# Minibinder design against a gamma-butyrobetaine hydroxylase-like protein

The target is a gamma-butyrobetaine hydroxylase-like N-terminal domain-containing protein from Acidithiobacillales.

Target sequence: MSDPRTQPLEIRPLMISRVMEVDWADGHTSRLTFEHLRVECPCAECKGHTPDQAQIVTGKEHVSVVEVVPVGHYAVQLHFSDGHNTGIFTWEYLRRLDAE

Starting binder sequence: SPSYEIIKVMLPASVSDELVEDFKASVRRRLREQGIPAEASSMIHGGYRWLFYTVTDRDYEKLKDIIRIARAELEAAQ

A model of the two together, with the target as the first chain:
């Protein structure tokens, strides 16, 4: 049932380089900057409450991921240094961000 | 001032408790052999064993290598 492309083996939030690395079971390593994760946070607050008010998140060049909290078997909740902590990042979403 | 880095290792439910303990012991032994102070903890969540290892940034690459070796040992034992 598990797709190895979205089965994580290891998560490494690197505070100095401000990158979160994820090793997947298919042998790929995703490298997602903390800024990219913050800008692409999938929560309703960041993705917009209405289509005409879609938020473009900016000014997050110095944001860090300060905690990675497991959510079920399918996701992590990321806590950011700017206090933002409402985003649930599924494994599929994280893998897709790497391709984008 | 020291910065801390964490590596979160996920071992799936198919890995036996014995092999999980062997993995943890291998990492702990190698950290001790290299004099690397590290915090280690674990939890079971979502059908995975999560192993958390925290070291200073100075020791991060050594920790990453230690984990790679322990994972290779685990794979060979399966």
């Amino acid at each position: 049932m598990s797709d190895p492309r979205t089965q994580p083996l290891e998560i490494r939030p690197l505070m100095i380089s401000r990158v979160m690395e994820v090793d997947w079971a298919d042998g790929h390593t995703s490298r997602l900057t903390f800024e990219h994760l913050r800008v692409e946070c999938p929560c309703a607050e960041c993705k917009g409450h209405t289509p005409d008010q879609a938020q473009i998140v900016t000014g997050k060049e110095h944001v860090s991921v300060v905690e990675v909290v497991p959510v079920g078997h399918y996701a992590v909740q990321l806590h950011f240094s700017d206090g933002h902590n409402t985003g649930i990042f599924t494994w599929e979403y994280l893998r897709r961000l790497d391709a984008e | 001032s020291p910065s801390y880095e964490i590596i979160k290792v996920m071992l799936p439910a198919s890995v036996s408790d014995e092999l999980v303990e062997d993995f943890k012991a291998s990492v702990r032994r190698r950290l001790r052999e290299q004099g690397i102070p590290a915090e280690a903890s674990s939890m079971i969540h979502g059908g995975y064993r999560w192993l958390f290892y925290t070291v200073t940034d100075r020791d991060y690459e050594k920790l990453k290598d230690i984990i790679r070796i322990a994972r290779a040992e685990l794979e060979a034992a399966q």

All structures and binding outcomes here come from computation, not measurement.

## Trial 1

Problem: Binder W50, in strand 3, packs against target I11, P70 and W91. Binder K64, in helix 2, forms a salt bridge with target E21 near the like-charged R12. Does W50->L + K64->Q improve, impair or maintain binding?

Solution: It greatly impairs predicted binding, and the binder cannot be placed reliably. Leucine may be too small for tryptophan's hydrophobic patch, though losing the salt bridge could also matter.

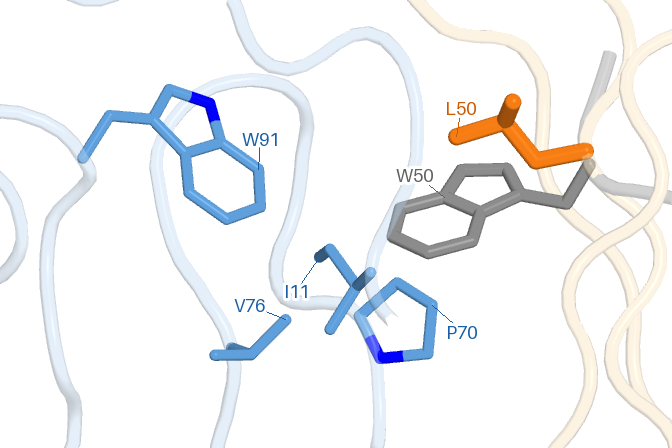
W50->L beside target I11, P70, V76 and W91, with the old side chain gray, the new one orange and target residues blue. These views use one predicted model apiece and draw its polar contacts as dashes; a bond that most other predictions lack is treated as absent in the text.

## Trial 2

Problem: In binder strand 1, E5 touches target L14 and M15 and hydrogen-bonds to the M15 and I16 backbone. Binder K8 packs and hydrogen-bonds with target I11 and V68 and forms a salt bridge with E67. Is the E5->S + K8->F variant a stronger binder?

Solution: No, it is predicted to be far weaker, with no dependable bound arrangement. Serine may fall short of the target backbone, and phenylalanine may crowd the paired strands.

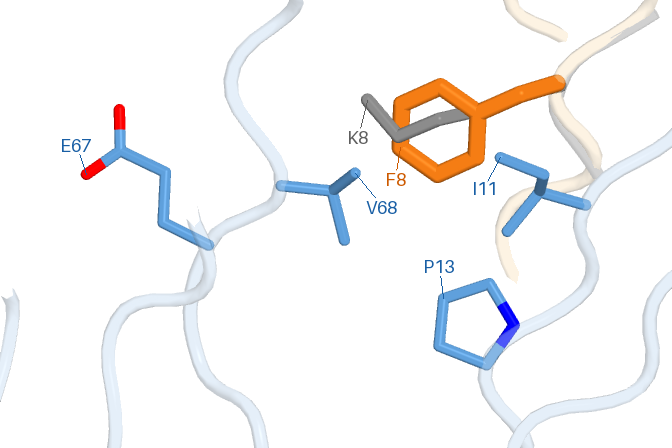
K8->F beside target I11, P13, E67 and V68.

## Trial 3

Problem: Binder H45, in strand 2, lies against target P70, V71 and G72 and hydrogen-bonds to the G72 backbone. Does the H45->F variant bind more tightly than the best design so far?

Solution: No; modelled binding is much weaker. Phenylalanine touches the same residues but loses the hydrogen bond. Histidine's smaller, polar ring probably fits this target loop better.

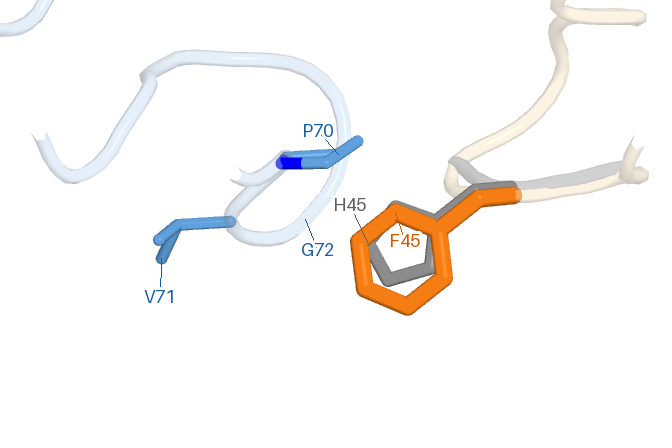
H45->F beside target P70, V71 and G72.

## Trial 4

Problem: Binder Y4, in strand 1, grazes target M15, while binder Y48, in strand 3, rests on target H73. How would Y4->A + Y48->R change the interaction?

Solution: It is predicted to weaken it greatly. A4 still grazes target M15, but R48 makes no lasting contact. Lost aromatic packing is a plausible cause, although neither substitution is tested alone.

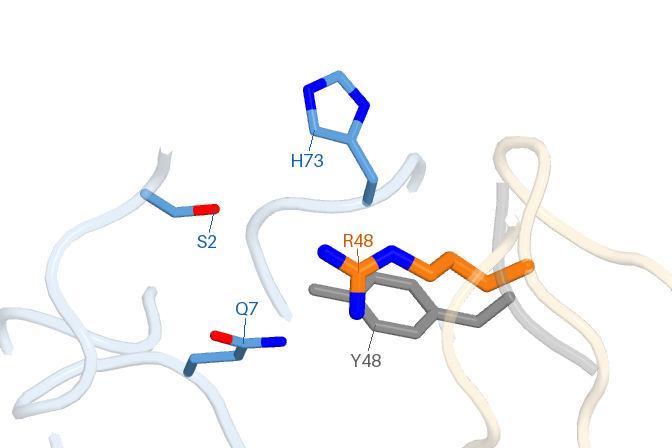
Y48->R with target S2, Q7 and H73.

## Trial 5

Problem: Binder H45 has its ring against target P70, V71 and G72. Does H45->N improve, impair or maintain binding?

Solution: It sharply impairs computed binding. Asparagine keeps target P70 and the G72 hydrogen bond but loses packing on V71 and G72. Elsewhere, binder I6 leaves target P13, and binder M10 trades packing on target W91 for L9 and E10. Apparently the hydrogen bond alone is insufficient, and histidine's shape matters too.

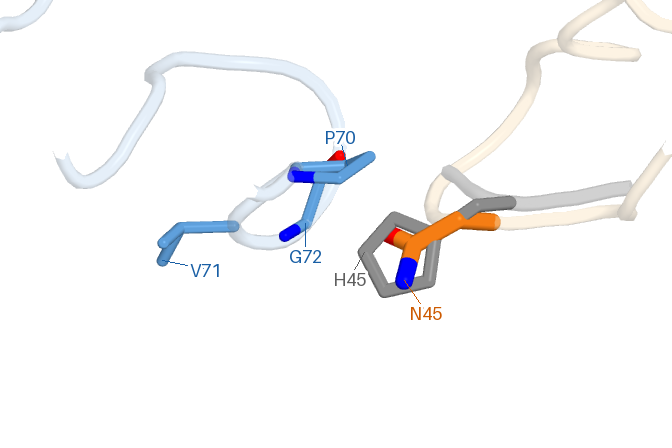
H45->N beside target P70, V71 and G72.

## Trial 6

Problem: Binder I6, in strand 1, packs against target P13. Is the I6->Q variant a stronger binder?

Solution: Yes, it is predicted to be stronger, and it replaces the starting binder as the best design so far. Glutamine only brushes target I11, R12 and P13, so the contacts do not explain the gain.

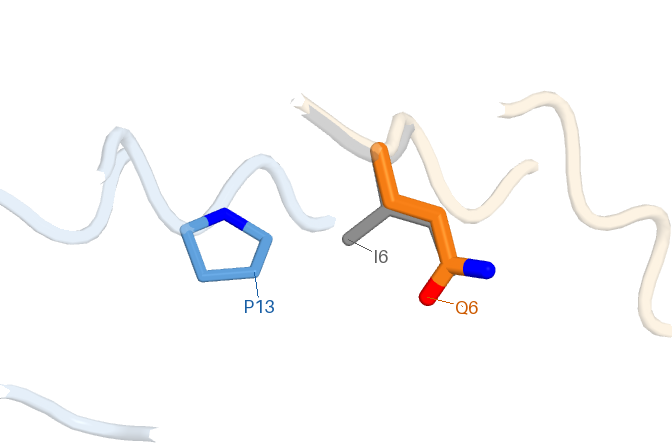
I6->Q beside target P13.

## Trial 7

Problem: Binder K8 now packs against target I11 and V68 and shares a backbone hydrogen bond with I11. Binder D57, in helix 2, touches target I16. Does the K8->Q + D57->A variant bind more tightly than the best design so far?

Solution: Yes, modelled binding is tighter, and both substitutions carry forward. Q8 keeps the backbone pairing and target V68 contact and adds a hydrogen bond to the V68 backbone. Binder Q8 and W50 no longer pack on target I11, and A57 only skims target I16. The gain may come from the new bond or from removing a charge beside a hydrophobic side chain.

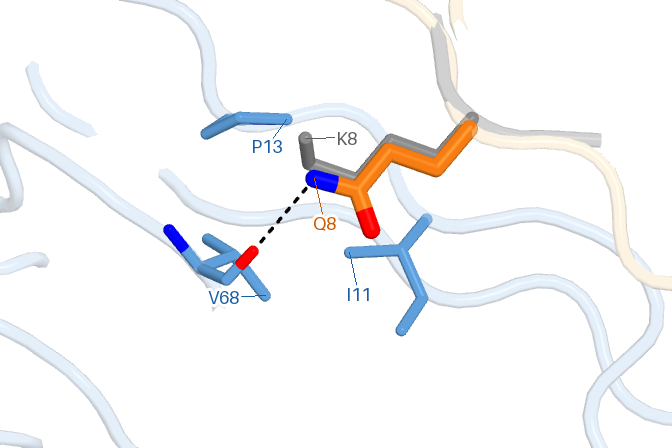
K8->Q beside target I11, P13 and V68.

## Trial 8

Problem: Binder G46, in a loop, makes slight contact with target G72 and H73. How would G46->Y change the interaction?

Solution: It is expected to change little, so glycine stays. Tyrosine settles against target G72, but this extra packing seems to add little.

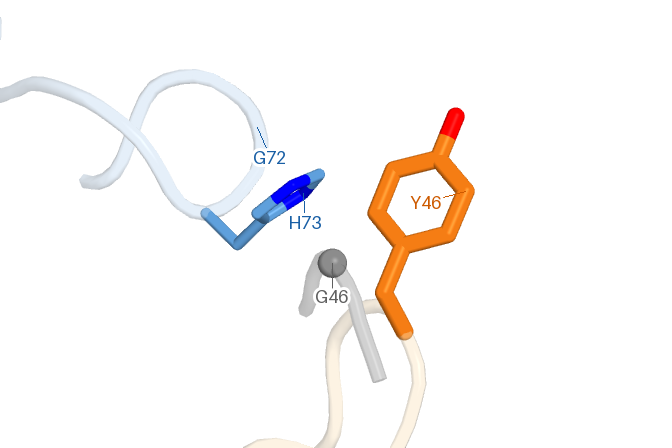
G46->Y beside target G72 and H73.

## Trial 9

Problem: Binder S3, in the loop before strand 1, touches target I16. Does S3->L improve, impair or maintain binding?

Solution: It maintains predicted binding and is not kept. Leucine also touches target I16, perhaps at a site too exposed to reward a larger hydrophobic group.

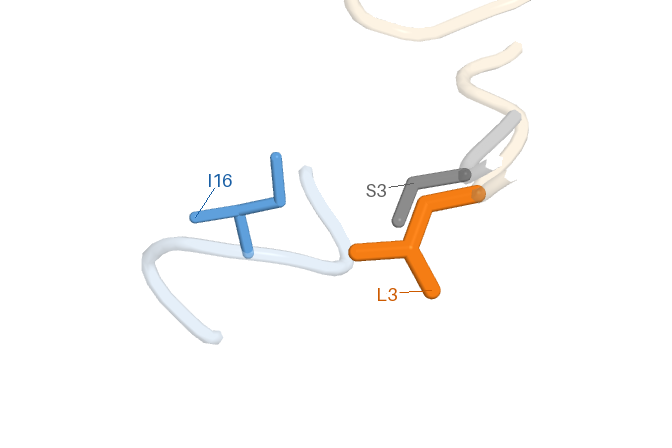
S3->L beside target I16.

## Trial 10

Problem: In binder strand 1, I7 lies against target E10 and R12. Binder Q8 hydrogen-bonds to the backbone of target I11 and V68 and packs against V68. Is the I7->K + Q8->M variant a stronger binder?

Solution: No, it is computed to be far weaker, and no trustworthy complex emerges. Lysine may be repelled by target R12 and favors a strand less than isoleucine does, while methionine cannot donate glutamine's hydrogen bond. Either could be responsible.

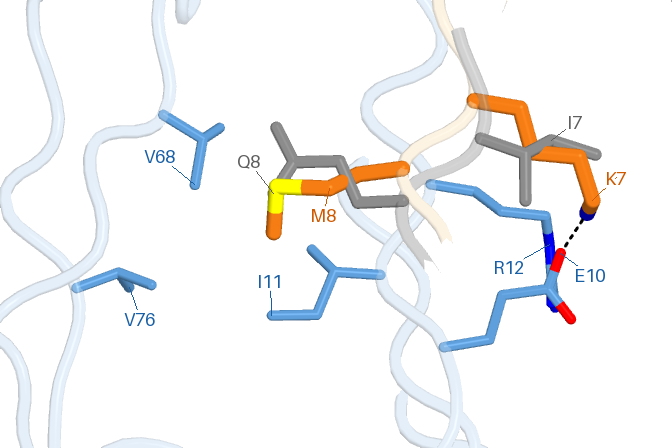
I7->K + Q8->M with target E10, I11, R12, V68 and V76.

## Trial 11

Problem: Binder Y4 grazes target M15, and binder G46 grazes target G72 and H73. Does the Y4->I + G46->L variant bind more tightly than the best design so far?

Solution: No, predicted binding is essentially unchanged, and neither substitution is kept. I4 brushes target M15, and L46 brushes target H73. Binder H45 loses its packing on target P70 and its bond to G72, which suggests that these contacts alone do not explain histidine's value.

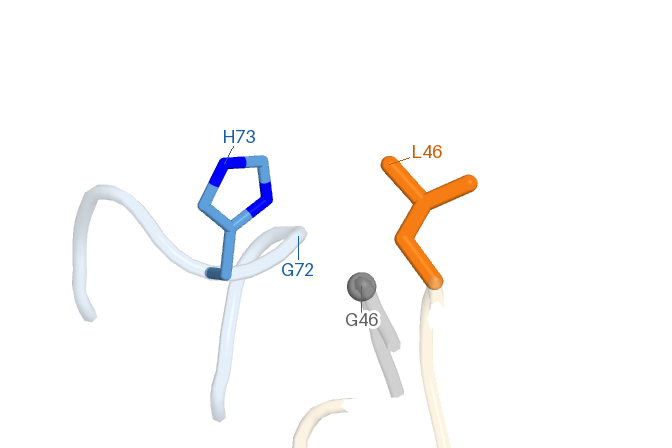
G46->L beside target G72 and H73.

## Trial 12

Problem: Binder E5 packs against target L14 and M15 and hydrogen-bonds to the M15 and I16 backbone. How would E5->D change the interaction?

Solution: It would weaken the modelled interaction, so glutamate stays. Aspartate retains target L14 and the M15 bond but loses the M15 packing and I16 bond. Since the charge is the same, the shorter reach is the likely cause.

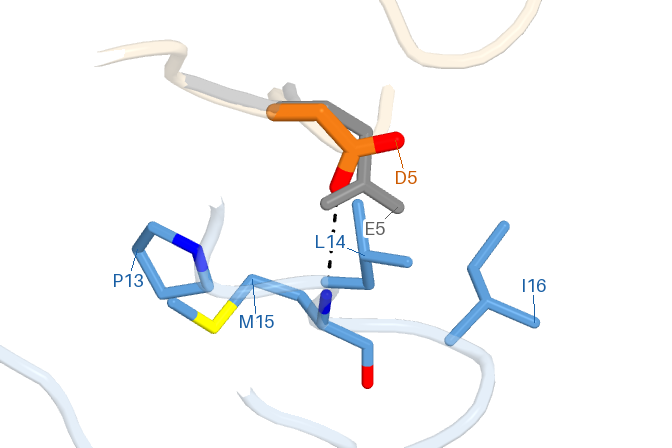
E5->D beside target P13, L14, M15 and I16.

## Trial 13

Problem: Binder Y48 rests on target H73. Does Y48->F improve, impair or maintain binding?

Solution: It maintains computed binding, and tyrosine stays. Phenylalanine preserves the contact with target H73, suggesting that the ring suffices without the hydroxyl.

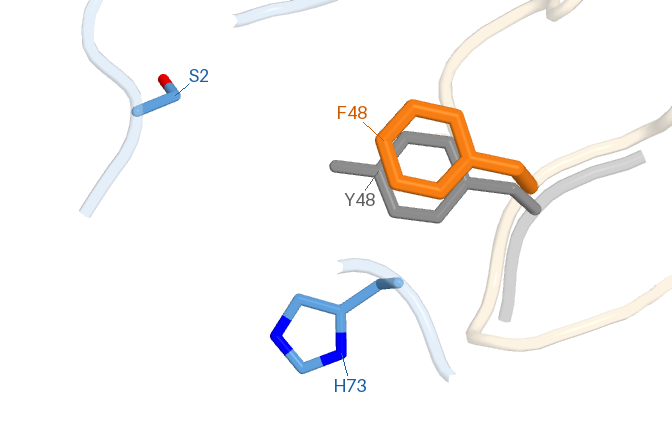
Y48->F with target S2 and H73.

## Trial 14

Problem: Binder Q8 pairs with the target I11 backbone and both touches and hydrogen-bonds to V68. Binder G46 skims target G72 and H73. Is the Q8->I + G46->T variant a stronger binder?

Solution: Yes, it is predicted to be stronger, and both substitutions carry forward. I8 gives up the bond to target V68, keeps the backbone pairing and packs against both I11 and V68. T46 hydrogen-bonds to target H73. Better hydrophobic fit, the added loop bond or both may account for the gain.

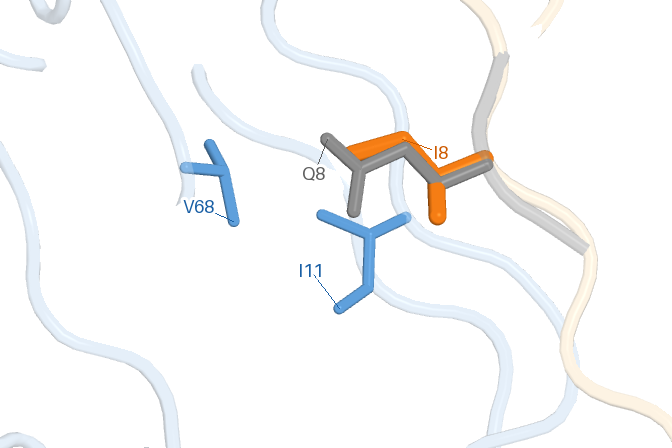
Q8->I beside target I11 and V68.

## Trial 15

Problem: Binder Q6 brushes target I11, R12 and P13, while binder I8 sits against target I11 and V68. Does the Q6->I + I8->W variant bind more tightly than the best design so far?

Solution: No; predicted binding is far weaker. I6 makes the same light contacts, and W8 keeps isoleucine's contacts while also reaching target P70. However, binder F52 loses target P70, and binder T46 loses its bond to target H73. Tryptophan may displace its neighbors, and undoing the earlier I6->Q may add to the cost.

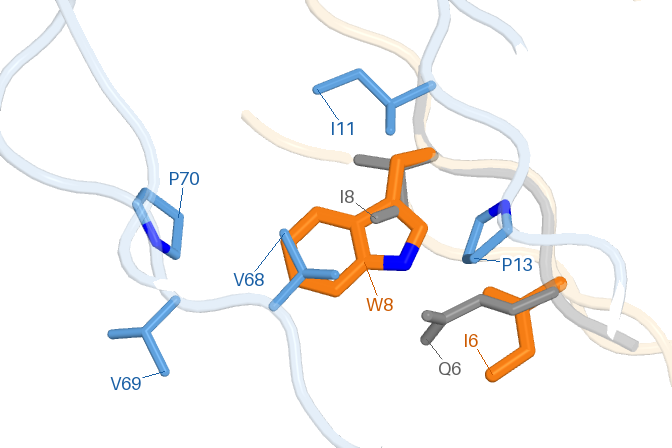
Q6->I + I8->W with target I11, P13, V68, V69 and P70.

## Trial 16

Problem: Binder R71, in helix 2, packs against target L9, hydrogen-bonds to its backbone and forms a salt bridge with E10. How would R71->N change the interaction?

Solution: It is expected to leave it about the same, and arginine stays. Asparagine only grazes target E10, while binder T46 shifts its hydrogen bond from target H73 to the G72 backbone. Arginine's polar contacts may contribute little because water competes for them.

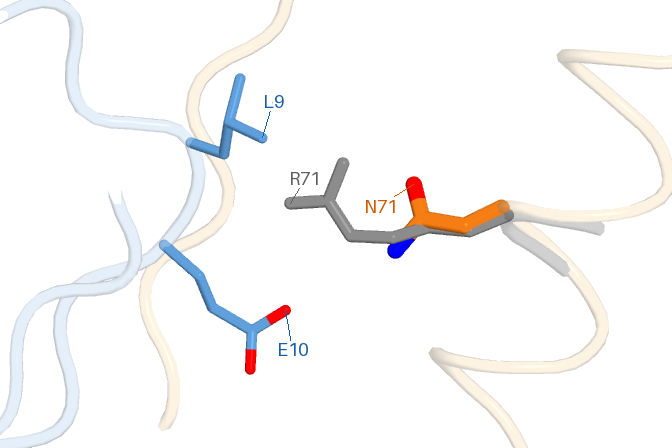
R71->N beside target L9 and E10.

## The resulting design

The overall best design comes from trial 14 and carries I6->Q + K8->I + G46->T + D57->A. It is predicted to bind far better than the starting binder, with a confidently modelled interface.

Final sequence: SPSYEQIIVMLPASVSDELVEDFKASVRRRLREQGIPAEASSMIHTGYRWLFYTVTARDYEKLKDIIRIARAELEAAQ

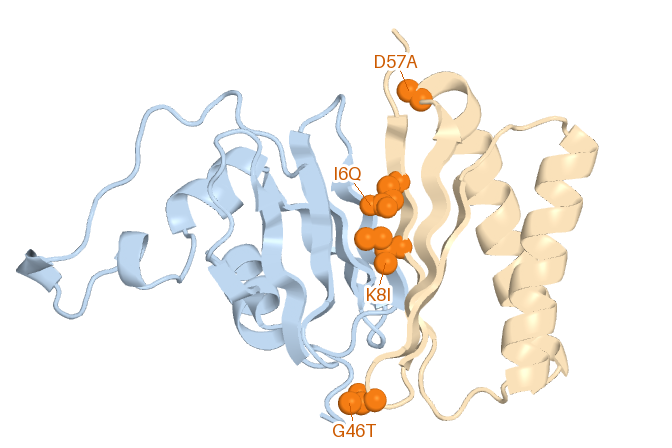
The final complex, with the target pale blue, the binder pale orange and side chains that differ from the start as orange spheres.

## What this target wants

The predictions favor a binder whose strand 1 pairs with the target backbone at L9 and I11. Along that strand, they favor glutamate at position 5, long enough to reach target M15 and I16, and glutamine over isoleucine at 6. The best design places a compact, branched isoleucine at 8 against target I11 and V68, with binder I7 on target E10 and R12 and binder M10 on target P8 and W91.

Around target P70 to H73, the predictions favor histidine at binder position 45 and accept tyrosine or phenylalanine at 48. In the best design, threonine at 46 adds a hydrogen bond, binder W50 covers target P70, V76 and W91, and binder M43 and F52 also meet P70. Binder positions 3 and 71 tolerate the substitutions tried.

The predictions argue against shortening binder E5 or replacing H45 with phenylalanine or asparagine. Less certainly, because the evidence comes from paired substitutions, they also disfavor aromatic residues or methionine at 8, lysine at 7, arginine at 48 and leucine at 50.